A binder at this site on a hydrolase faces helices and loops where greasy side chains lie beside charged ones and exposed backbone. Covering the greasy parts sheds water, but any polar group buried along the way needs a new partner.

The target sequence is: MNNNNDDGPARRTAPTESVVPVPLSGPAGSVVRLPFAEQGPRTGLPVVLLHAVGDSWRSFEPLMAHLPDTLRVLAPSQRGHGGASCPPQGYRPAHFAADLAAFLDRTGVERAVLVGASSAGFTLRRFAAAEPGRVAGLVFLGSPAQLADKPGVAAIREWVDGLTDPLDPVAMRELVDSMVSRPLPEDFAELMTREAVRTPARVWRETFHGLLDEPPPARLGELTAPVLVIWGERDQILPRSDQDRLTAAFPRSTLLVHEGAGHVVQWDDPVRTAADLTVFTAACARRP

The starting minibinder is: MSVYELLKKKLKDPEAIEALDAFRAAGIQGATIPAFNALGILMRTGDPKEVVEYLREAKREKQ

Predicted complex (target, then binder):
Amino acid sequence: MNNNNDDGPARRTAPTESVVPVPLSGPAGSVVRLPFAEQGPRTGLPVVLLHAVGDSWRSFEPLMAHLPDTLRVLAPSQRGHGGASCPPQGYRPAHFAADLAAFLDRTGVERAVLVGASSAGFTLRRFAAAEPGRVAGLVFLGSPAQLADKPGVAAIREWVDGLTDPLDPVAMRELVDSMVSRPLPEDFAELMTREAVRTPARVWRETFHGLLDEPPPARLGELTAPVLVIWGERDQILPRSDQDRLTAAFPRSTLLVHEGAGHVVQWDDPVRTAADLTVFTAACARRP
Amino acid sequence: MSVYELLKKKLKDPEAIEALDAFRAAGIQGATIPAFNALGILMRTGDPKEVVEYLREAKREKQ
């Protein structure tokens, strides 16, 4: 019935795309317009997919094609990314978490399983600390525990600080290709390269600087919702010890290791990642 | 500047740079894993010497 365990065909119905305005905090009273993809029944368990810096909701297209059609899946493109509004400031995890809260309000989602790829894990942690009653589950996909403690972070900061618009598509394609341990389908690699190029250099810099300011994960003992950490064993950016620190922060946490995957596990093995989420979301269906 | 050009700037070793250039030219289908690993090693260790060692070994293994 469910074909998550083989290389069966991709999901047959494409997600629908909409746009939702969320409040921009500050004196102007303006809004941030967030494009988002959505699939599945409105009555299904809500699952929200948050992309990493430089991406858009489109980074989840392979994963979404393999998720069960019983889940209500929502994937927003976040501020400054993927055609979303691009405010002049406010690219810290707390700002992205406030956008997430407003997004849930505007889409009628009281509680959700929240999935964060890489840098979006900082957004998840900020949100869960502020709004634990809205969390049905957390999933971290190749997410750092902290960036500032990495010995080589100065090199990545130098690279980010040197970005100028228009961004170089060749350089961005090299970045996309470096995220995985196996070749991506060419059309998907080109798509994600275009998404990286369309992210303004300022947004890359300000988002990365905000991530550098984030402390290591504090213990969040009051969060009783299940937590899943998925790590690619071939991830050359993040060590196993970051995954151990994330799992230690939550009382109901599990670490799954994808032996053949690199940094972006949902790109390297979307079928397996979807299968893991399917099992996990069954555990998240109710809170006592 | 690409992450590749940044990495070359940090390496300083002509043999390692030549290996990295060859791996980049082969693309993801042919040699992406060594170039990807080199970036990751720099991130984890902050030490270009470890990256040079890796690239030299990866080049020998392809021969």

All structures and binding outcomes here come from computer prediction, and none has been measured. Swaps are always in the binder, whose numbering ends at 63; higher numbers belong to the target.

## Position 10

Lys10, in the binder's first helix, rests on the target's Ala155 and forms a salt bridge with Glu158. What does swapping Lys10 to Tyr do to binding?

Predicted binding strengthens, and this candidate becomes the running best. Tyrosine lies against Ala154, Ala155 and Glu158, hydrogen bonding to the last. Its ring probably covers more helix surface while keeping a polar link.

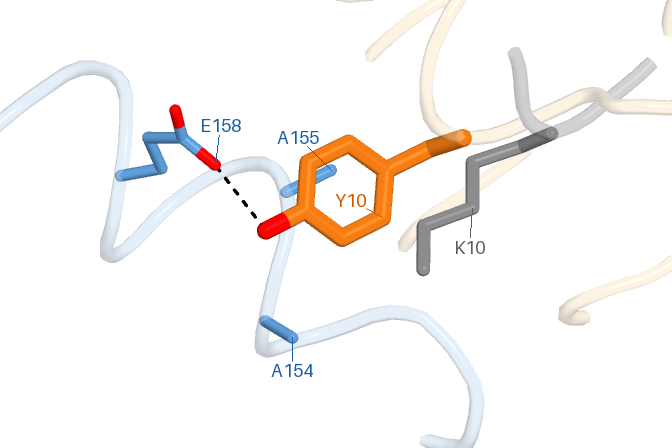
Lys10 to Tyr near Ala154, Ala155 and Glu158, with the old side chain gray, the new one orange and target residues blue. Only one of the repeated predictions is pictured each time, with dashes for its possible hydrogen bonds; the text goes by what most predictions agree on, which may be fewer bonds.

## Positions 10 and 43

Met43, in the binder's third helix, nestles among Lys150, Gly152, Val153, Ile156 and Ile237. How would you judge Met43 to Tyr together with Tyr10 to Lys, which removes the ring from Ala154 and Ala155?

The prediction is unfavourable, so neither stays. The binder sits differently, with Tyr43 against Ala154, Ala155 and Glu158, where Tyr10 was. The two swaps' effects cannot be separated.

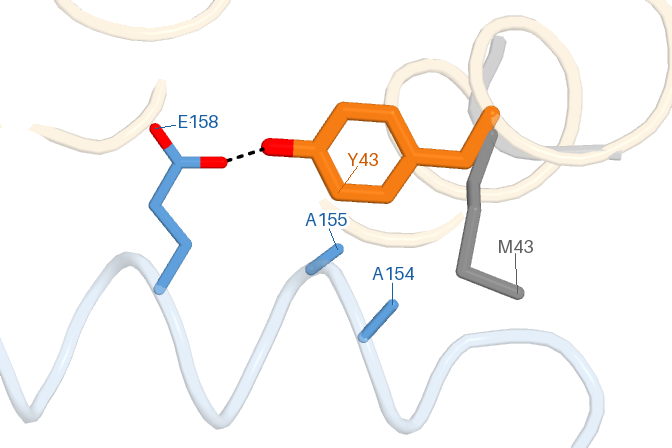
Met43 to Tyr near Ala154, Ala155 and Glu158.

## Positions 6 and 33

The binder's Leu6 touches Glu158 and Trp159, while Ile33 only grazes Glu174. Would you agree that Leu6 to Ile with Ile33 to Arg makes a better binder?

The prediction agrees, and both are kept. Ile6 meets Ala155 and Trp159; Arg33 lies along Asp177 and Ser178 and hydrogen bonds to the Asp177 backbone. Its longer reach may help, though either swap could be responsible.

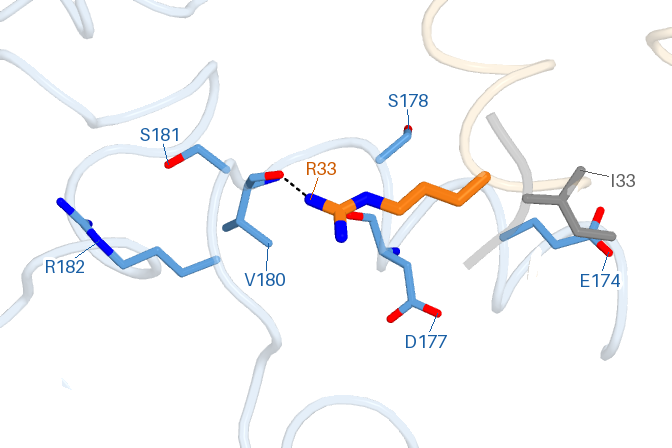
Ile33 to Arg near Glu174, Asp177 and Ser178.

## Position 39

Leu39, in the binder's third helix, sits against Ala155 and Ile156. Does Leu39 to Ile improve affinity?

No, predicted affinity is poorer, and leucine stays. Isoleucine touches the same residues, so the contacts do not explain the loss.

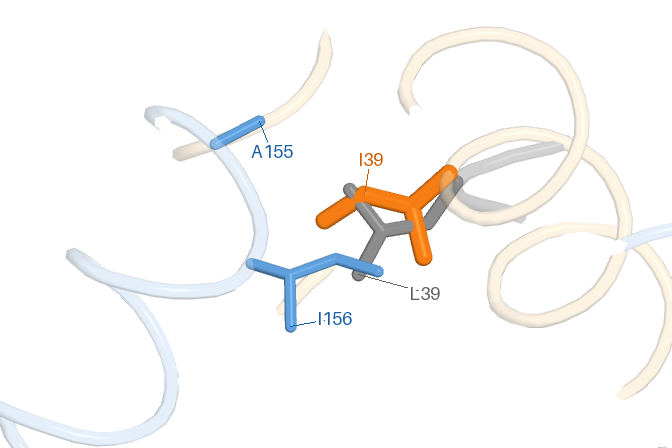
Leu39 to Ile beside Ala155 and Ile156.

## Positions 39, 40 and 54

Next to Leu39 and its contact with Ala155 and Ile156, Gly40 skims Gln236 and Ile237; Tyr54, in the fourth helix, skims Gln236. What follows from Leu39 to Phe, Gly40 to Pro and Tyr54 to His?

Modelled binding becomes far weaker, and all are dropped. Phe39 trades Ile156 for Trp159, Pro40 meets Ser178, Gln236 and Ile237, and His54 makes no lasting contact. Proline lacks the backbone hydrogen a helix needs, making it a plausible but unproven culprit.

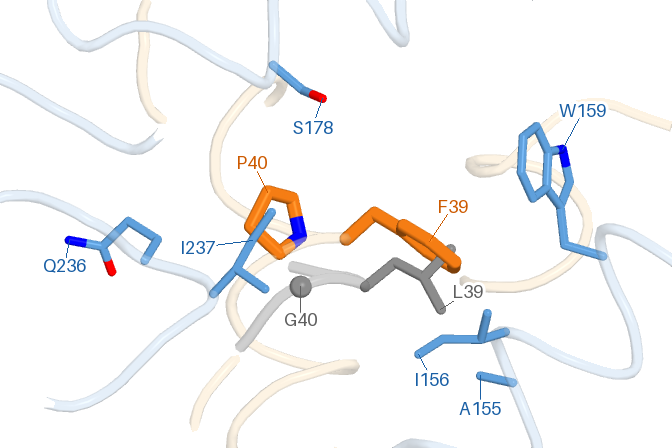
Leu39 to Phe and Gly40 to Pro near Ala155, Ile156, Trp159 and Ile237.

## A carboxylate at 39

Leu39 still covers the target's Ala155 and Ile156. What is your verdict on Leu39 to Glu?

It is strongly unfavourable in the prediction and is discarded. No reliable binding arrangement emerges, probably because these nonpolar neighbours offer a buried charge no partner.

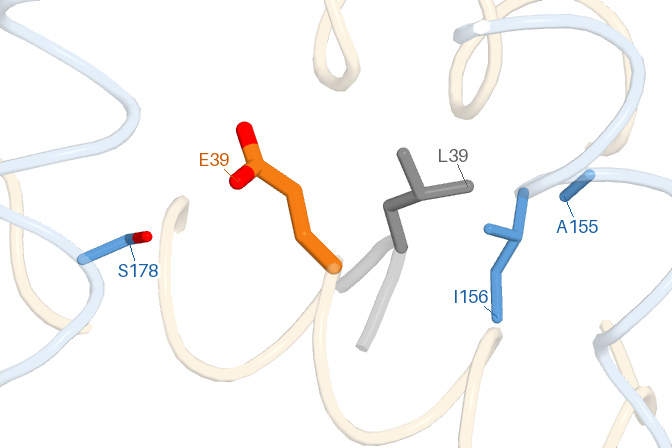
Leu39 to Glu with Ala155, Ile156 and Ser178.

## Positions 35 and 40

The binder's Ala35 has no lasting target contact, and Gly40 hardly reaches Gln236 and Ile237. Would you accept that Ala35 to Phe with Gly40 to Phe beats the running best?

It does, by prediction, and both carry forward. Phe40 fits against Ile156, Leu175, Met179 and Ile237, while Phe35 stays off the target. Filling the greasy space that glycine left empty is the likeliest explanation, although the swaps are not tested separately.

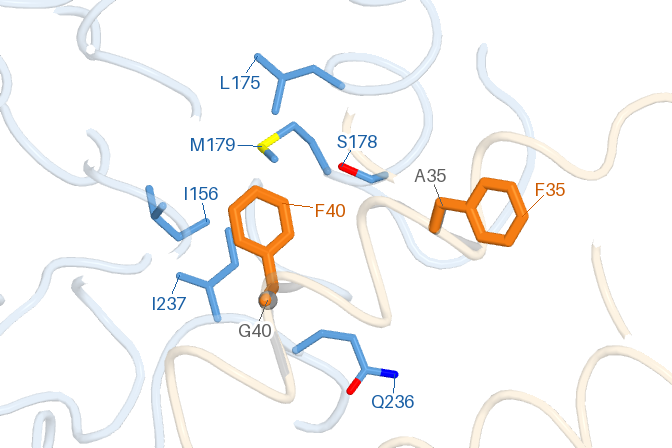
Gly40 to Phe and Ala35 to Phe, with Ile156, Leu175, Met179 and Ile237.

## Positions 39 and 46

Leu39 rests on Ala155 and Ile156, and Gly46, in a binder loop, brushes Pro151 and Gly152. Do Leu39 to Lys and Gly46 to Gln raise affinity?

No, computed affinity falls sharply, and neither is kept. Gln46 gains a hydrogen bond to the Gly152 backbone, but Lys39 loses Ala155 and the binder's Met43 loses Ile237. As with glutamate, charge at 39 is the likely problem.

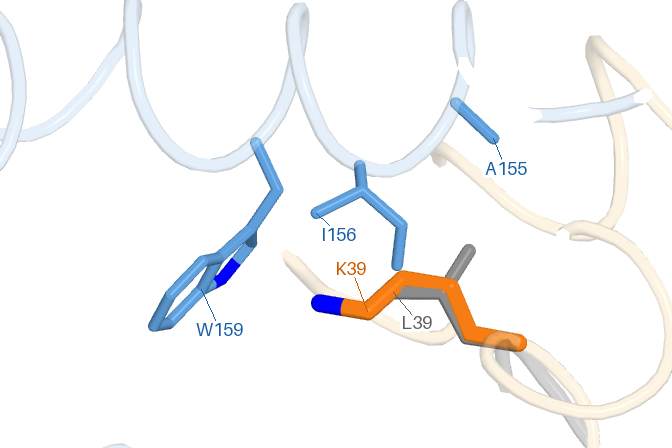
Leu39 to Lys near Ala155, Ile156 and Trp159.

## Positions 6 and 39

The binder's Ile6 touches Ala155 and Trp159, and Leu39 touches Ala155 and Ile156. How do Ile6 to Asn and Leu39 to Ala affect binding?

Predicted binding is much weaker, so the running best stands. Asn6 hydrogen bonds to the Ala155 backbone and still meets Trp159, but Ala39 scarcely reaches Ile156, and the binder's Val3 loses Trp159. A hydrogen bond apparently cannot repay the lost nonpolar cover.

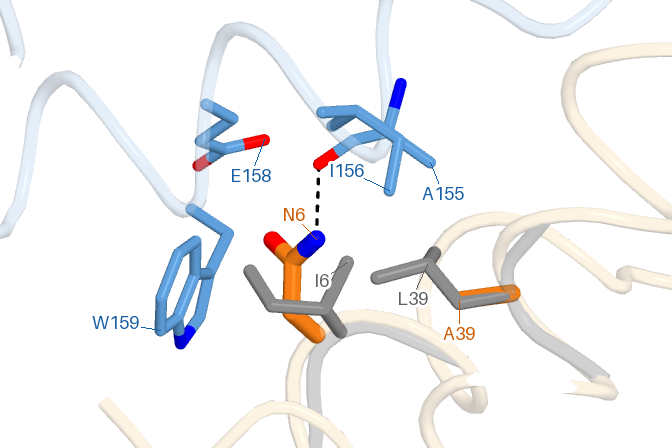
Ile6 to Asn and Leu39 to Ala near Ala155, Ile156 and Trp159.

## Positions 33, 36 and 44

Arg33 now bonds to the backbone of Asp177, Val180 and Ser181. Phe36 touches Trp159, Glu174 and Leu175, and Arg44 lies along the target's loop from Gln236 to Pro239, bonding to the Gln236 backbone. How would you rate Arg33 to Val, Phe36 to Leu and Arg44 to Met?

The set is predicted to be very unfavourable and is dropped. Leu36 keeps the same neighbours, but Val33 and Met44 cannot make the arginines' side-chain hydrogen bonds, and Met44 loses Gln236 and Pro239. These losses may matter, though no single swap can be blamed.

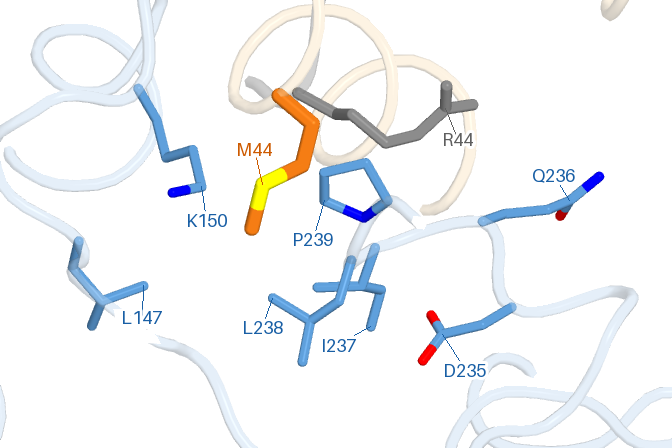
Arg44 to Met near Lys150, Gln236, Ile237, Leu238 and Pro239.

## Position 39 beside Phe40

Leu39 still meets Ala155 and Ile156, now with Phe40 next door. Would you agree that Leu39 to Ile improves this running best?

The prediction puts them about equal, and leucine remains. Ile39 again keeps both contacts. The same swap hurt earlier, so its cost seems to depend on the surrounding binder.

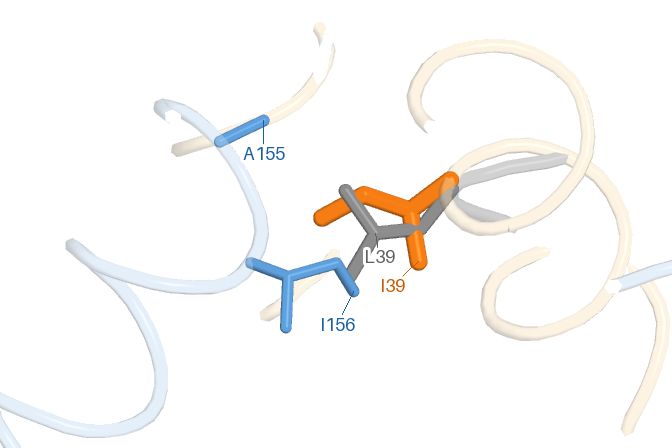
Leu39 to Ile against Ala155 and Ile156.

## Position 33

The binder's Arg33 lies on Asp177 and Ser178 and bonds to nearby target backbone. Does Arg33 to Trp give better affinity?

No, modelled affinity is about the same, and arginine stays. Trp33 simply rests on Glu174. The arginine's hydrogen bonds therefore look dispensable, perhaps because water serves that backbone nearly as well.

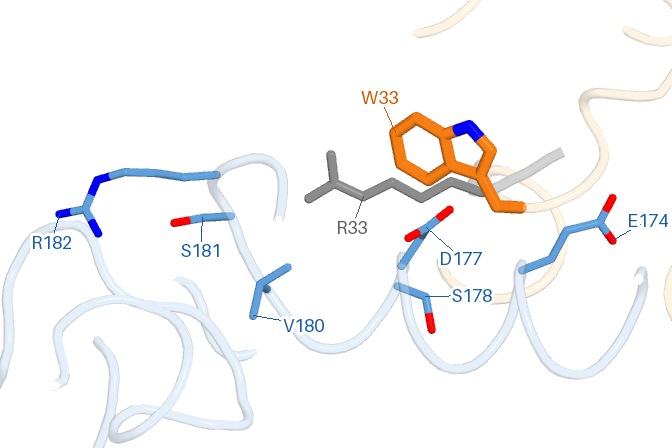
Arg33 to Trp near Glu174, Asp177, Val180 and Ser181.

## Positions 34, 42 and 43

The binder's Pro34 has no lasting target contact, Leu42 grazes Gly152 and Ala155, and Met43 touches Gly152, Val153, Ile156 and Ile237. What comes of Pro34 to Asp, Leu42 to Tyr and Met43 to Tyr?

Predicted binding strengthens, giving a new running best. Tyr42 settles on Gly152 and Ala155. Tyr43 keeps methionine's neighbours and its backbone bond to Gly152, adding Lys150 and a hydrogen bond to the Leu147 backbone. Asp34 stays off the target. The rings probably fill the site better, though credit cannot be divided. Tyr43 sat elsewhere when paired with Lys10, so its placement seems to depend on context.

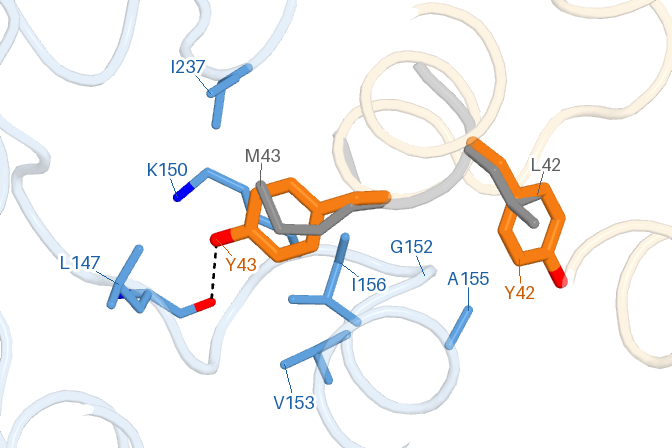
Met43 to Tyr and Leu42 to Tyr near Leu147, Gly152, Ala155 and Ile156.

## Positions 3, 10 and 33

The binder's Val3 touches Trp159, Tyr10 covers Ala154, Ala155 and Glu158, and Arg33 lies along Asp177 and Ser178. What verdict do Val3 to Ile, Tyr10 to Val and Arg33 to Tyr deserve?

The prediction is neutral, and none is adopted. Ile3 keeps Trp159, Val10 touches only Ala155, and Tyr33 keeps Asp177 and Ser178. New contacts, including Leu39 with Trp159, may offset what position 10 gives up.

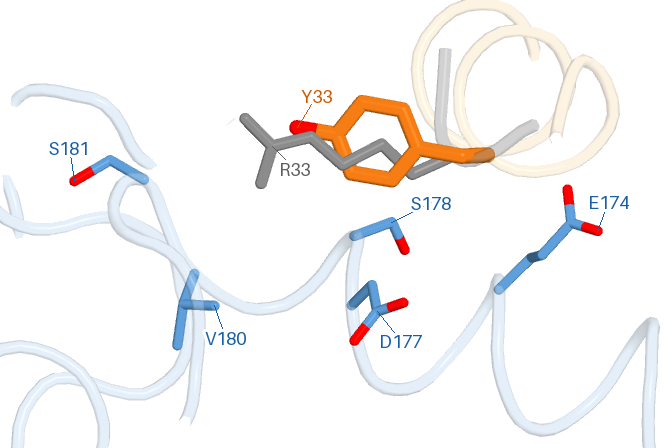
Arg33 to Tyr near Glu174, Asp177 and Ser178.

## Positions 6 and 32

The binder's Ile6 meets Ala155 and Trp159, and Thr32 meets Glu174. Is it fair to call Ile6 to Leu with Thr32 to Leu an improvement?

No, they are predicted to bind about equally, so nothing changes. Leu6 trades Ala155 for Glu158 but keeps Trp159, and Leu32 still meets Glu174. Either branched side chain seems adequate at 6.

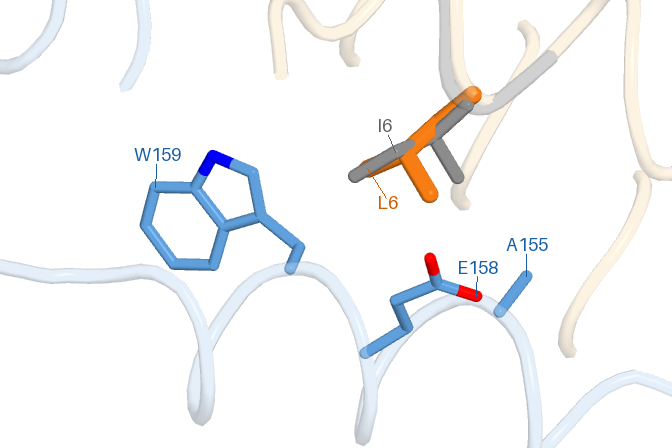
Ile6 to Leu near Ala155, Glu158 and Trp159.

## Position 43

The binder's Tyr43 sits among Lys150, Gly152, Val153, Ile156 and Ile237, hydrogen bonding to the Leu147 backbone. Does Tyr43 to Phe improve affinity?

No, computed affinity is about equal, and tyrosine stays. Phe43 keeps those neighbours and touches Leu147 without the hydrogen bond, suggesting that the hydroxyl adds little to the ring's fit.

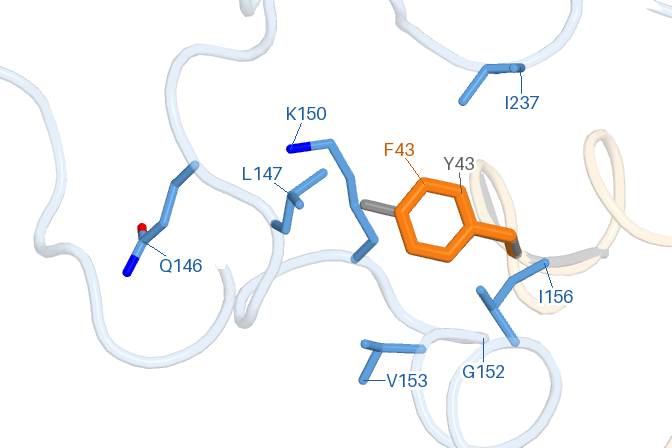
Tyr43 to Phe near Leu147, Lys150, Val153, Ile156 and Ile237.

## Positions 36 and 45

The binder's Phe36 touches Trp159, Glu174 and Leu175, while Thr45 brushes Pro151. What do Phe36 to Leu and Thr45 to Val do to binding?

Predicted binding is essentially unchanged, and neither is kept. Both retain their neighbours. Leucine seems sufficient at 36, which points to the arginine swaps in the earlier loss involving Leu36.

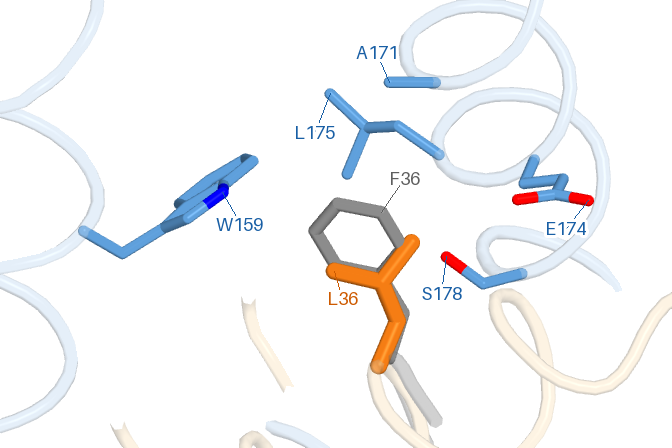
Phe36 to Leu near Trp159, Glu174 and Leu175.

## What the predictions favor

The overall best carries Ile6, Tyr10, Arg33, Asp34, Phe35, Phe40, Tyr42 and Tyr43, and is predicted to bind far better than the start, with a confidently modelled interface.

Its sequence is: MSVYEILKKYLKDPEAIEALDAFRAAGIQGATRDFFNALFIYYRTGDPKEVVEYLREAKREKQ

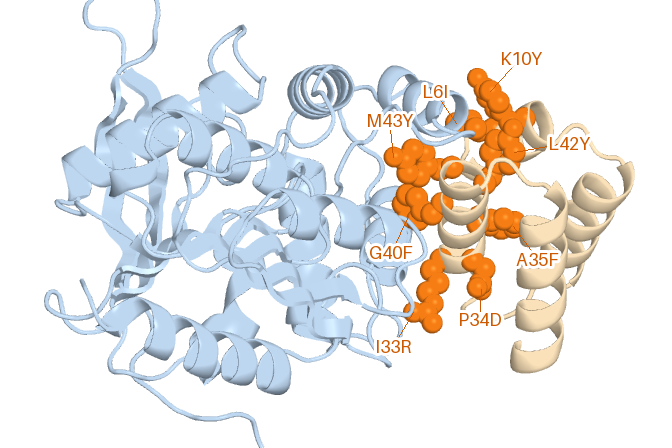
The final complex, with the target pale blue, the binder pale orange and side chains that differ from the start as orange spheres.

The predictions favor a nonpolar core on the binder's third helix: leucine at 39 against the target's Ala155 and Ile156, phenylalanine at 40 reaching Leu175, Met179 and Ile237, and rings at 42 and 43 around Gly152. Tyrosine and phenylalanine serve equally at 43, and phenylalanine or leucine appears suitable at 36.

On the first helix, they favor branched nonpolar side chains at 3 and 6 against Trp159, and tyrosine over lysine at 10. Position 33 accepts several large side chains. Arg44 is worth keeping against the Gln236 loop, although its contribution is never isolated.

Above all, avoid charge at 39. Shrinking that side chain, making position 6 polar and putting proline at 40 also accompany large predicted losses, each alongside other swaps. Close nonpolar fit appears to count for more here than extra hydrogen bonds.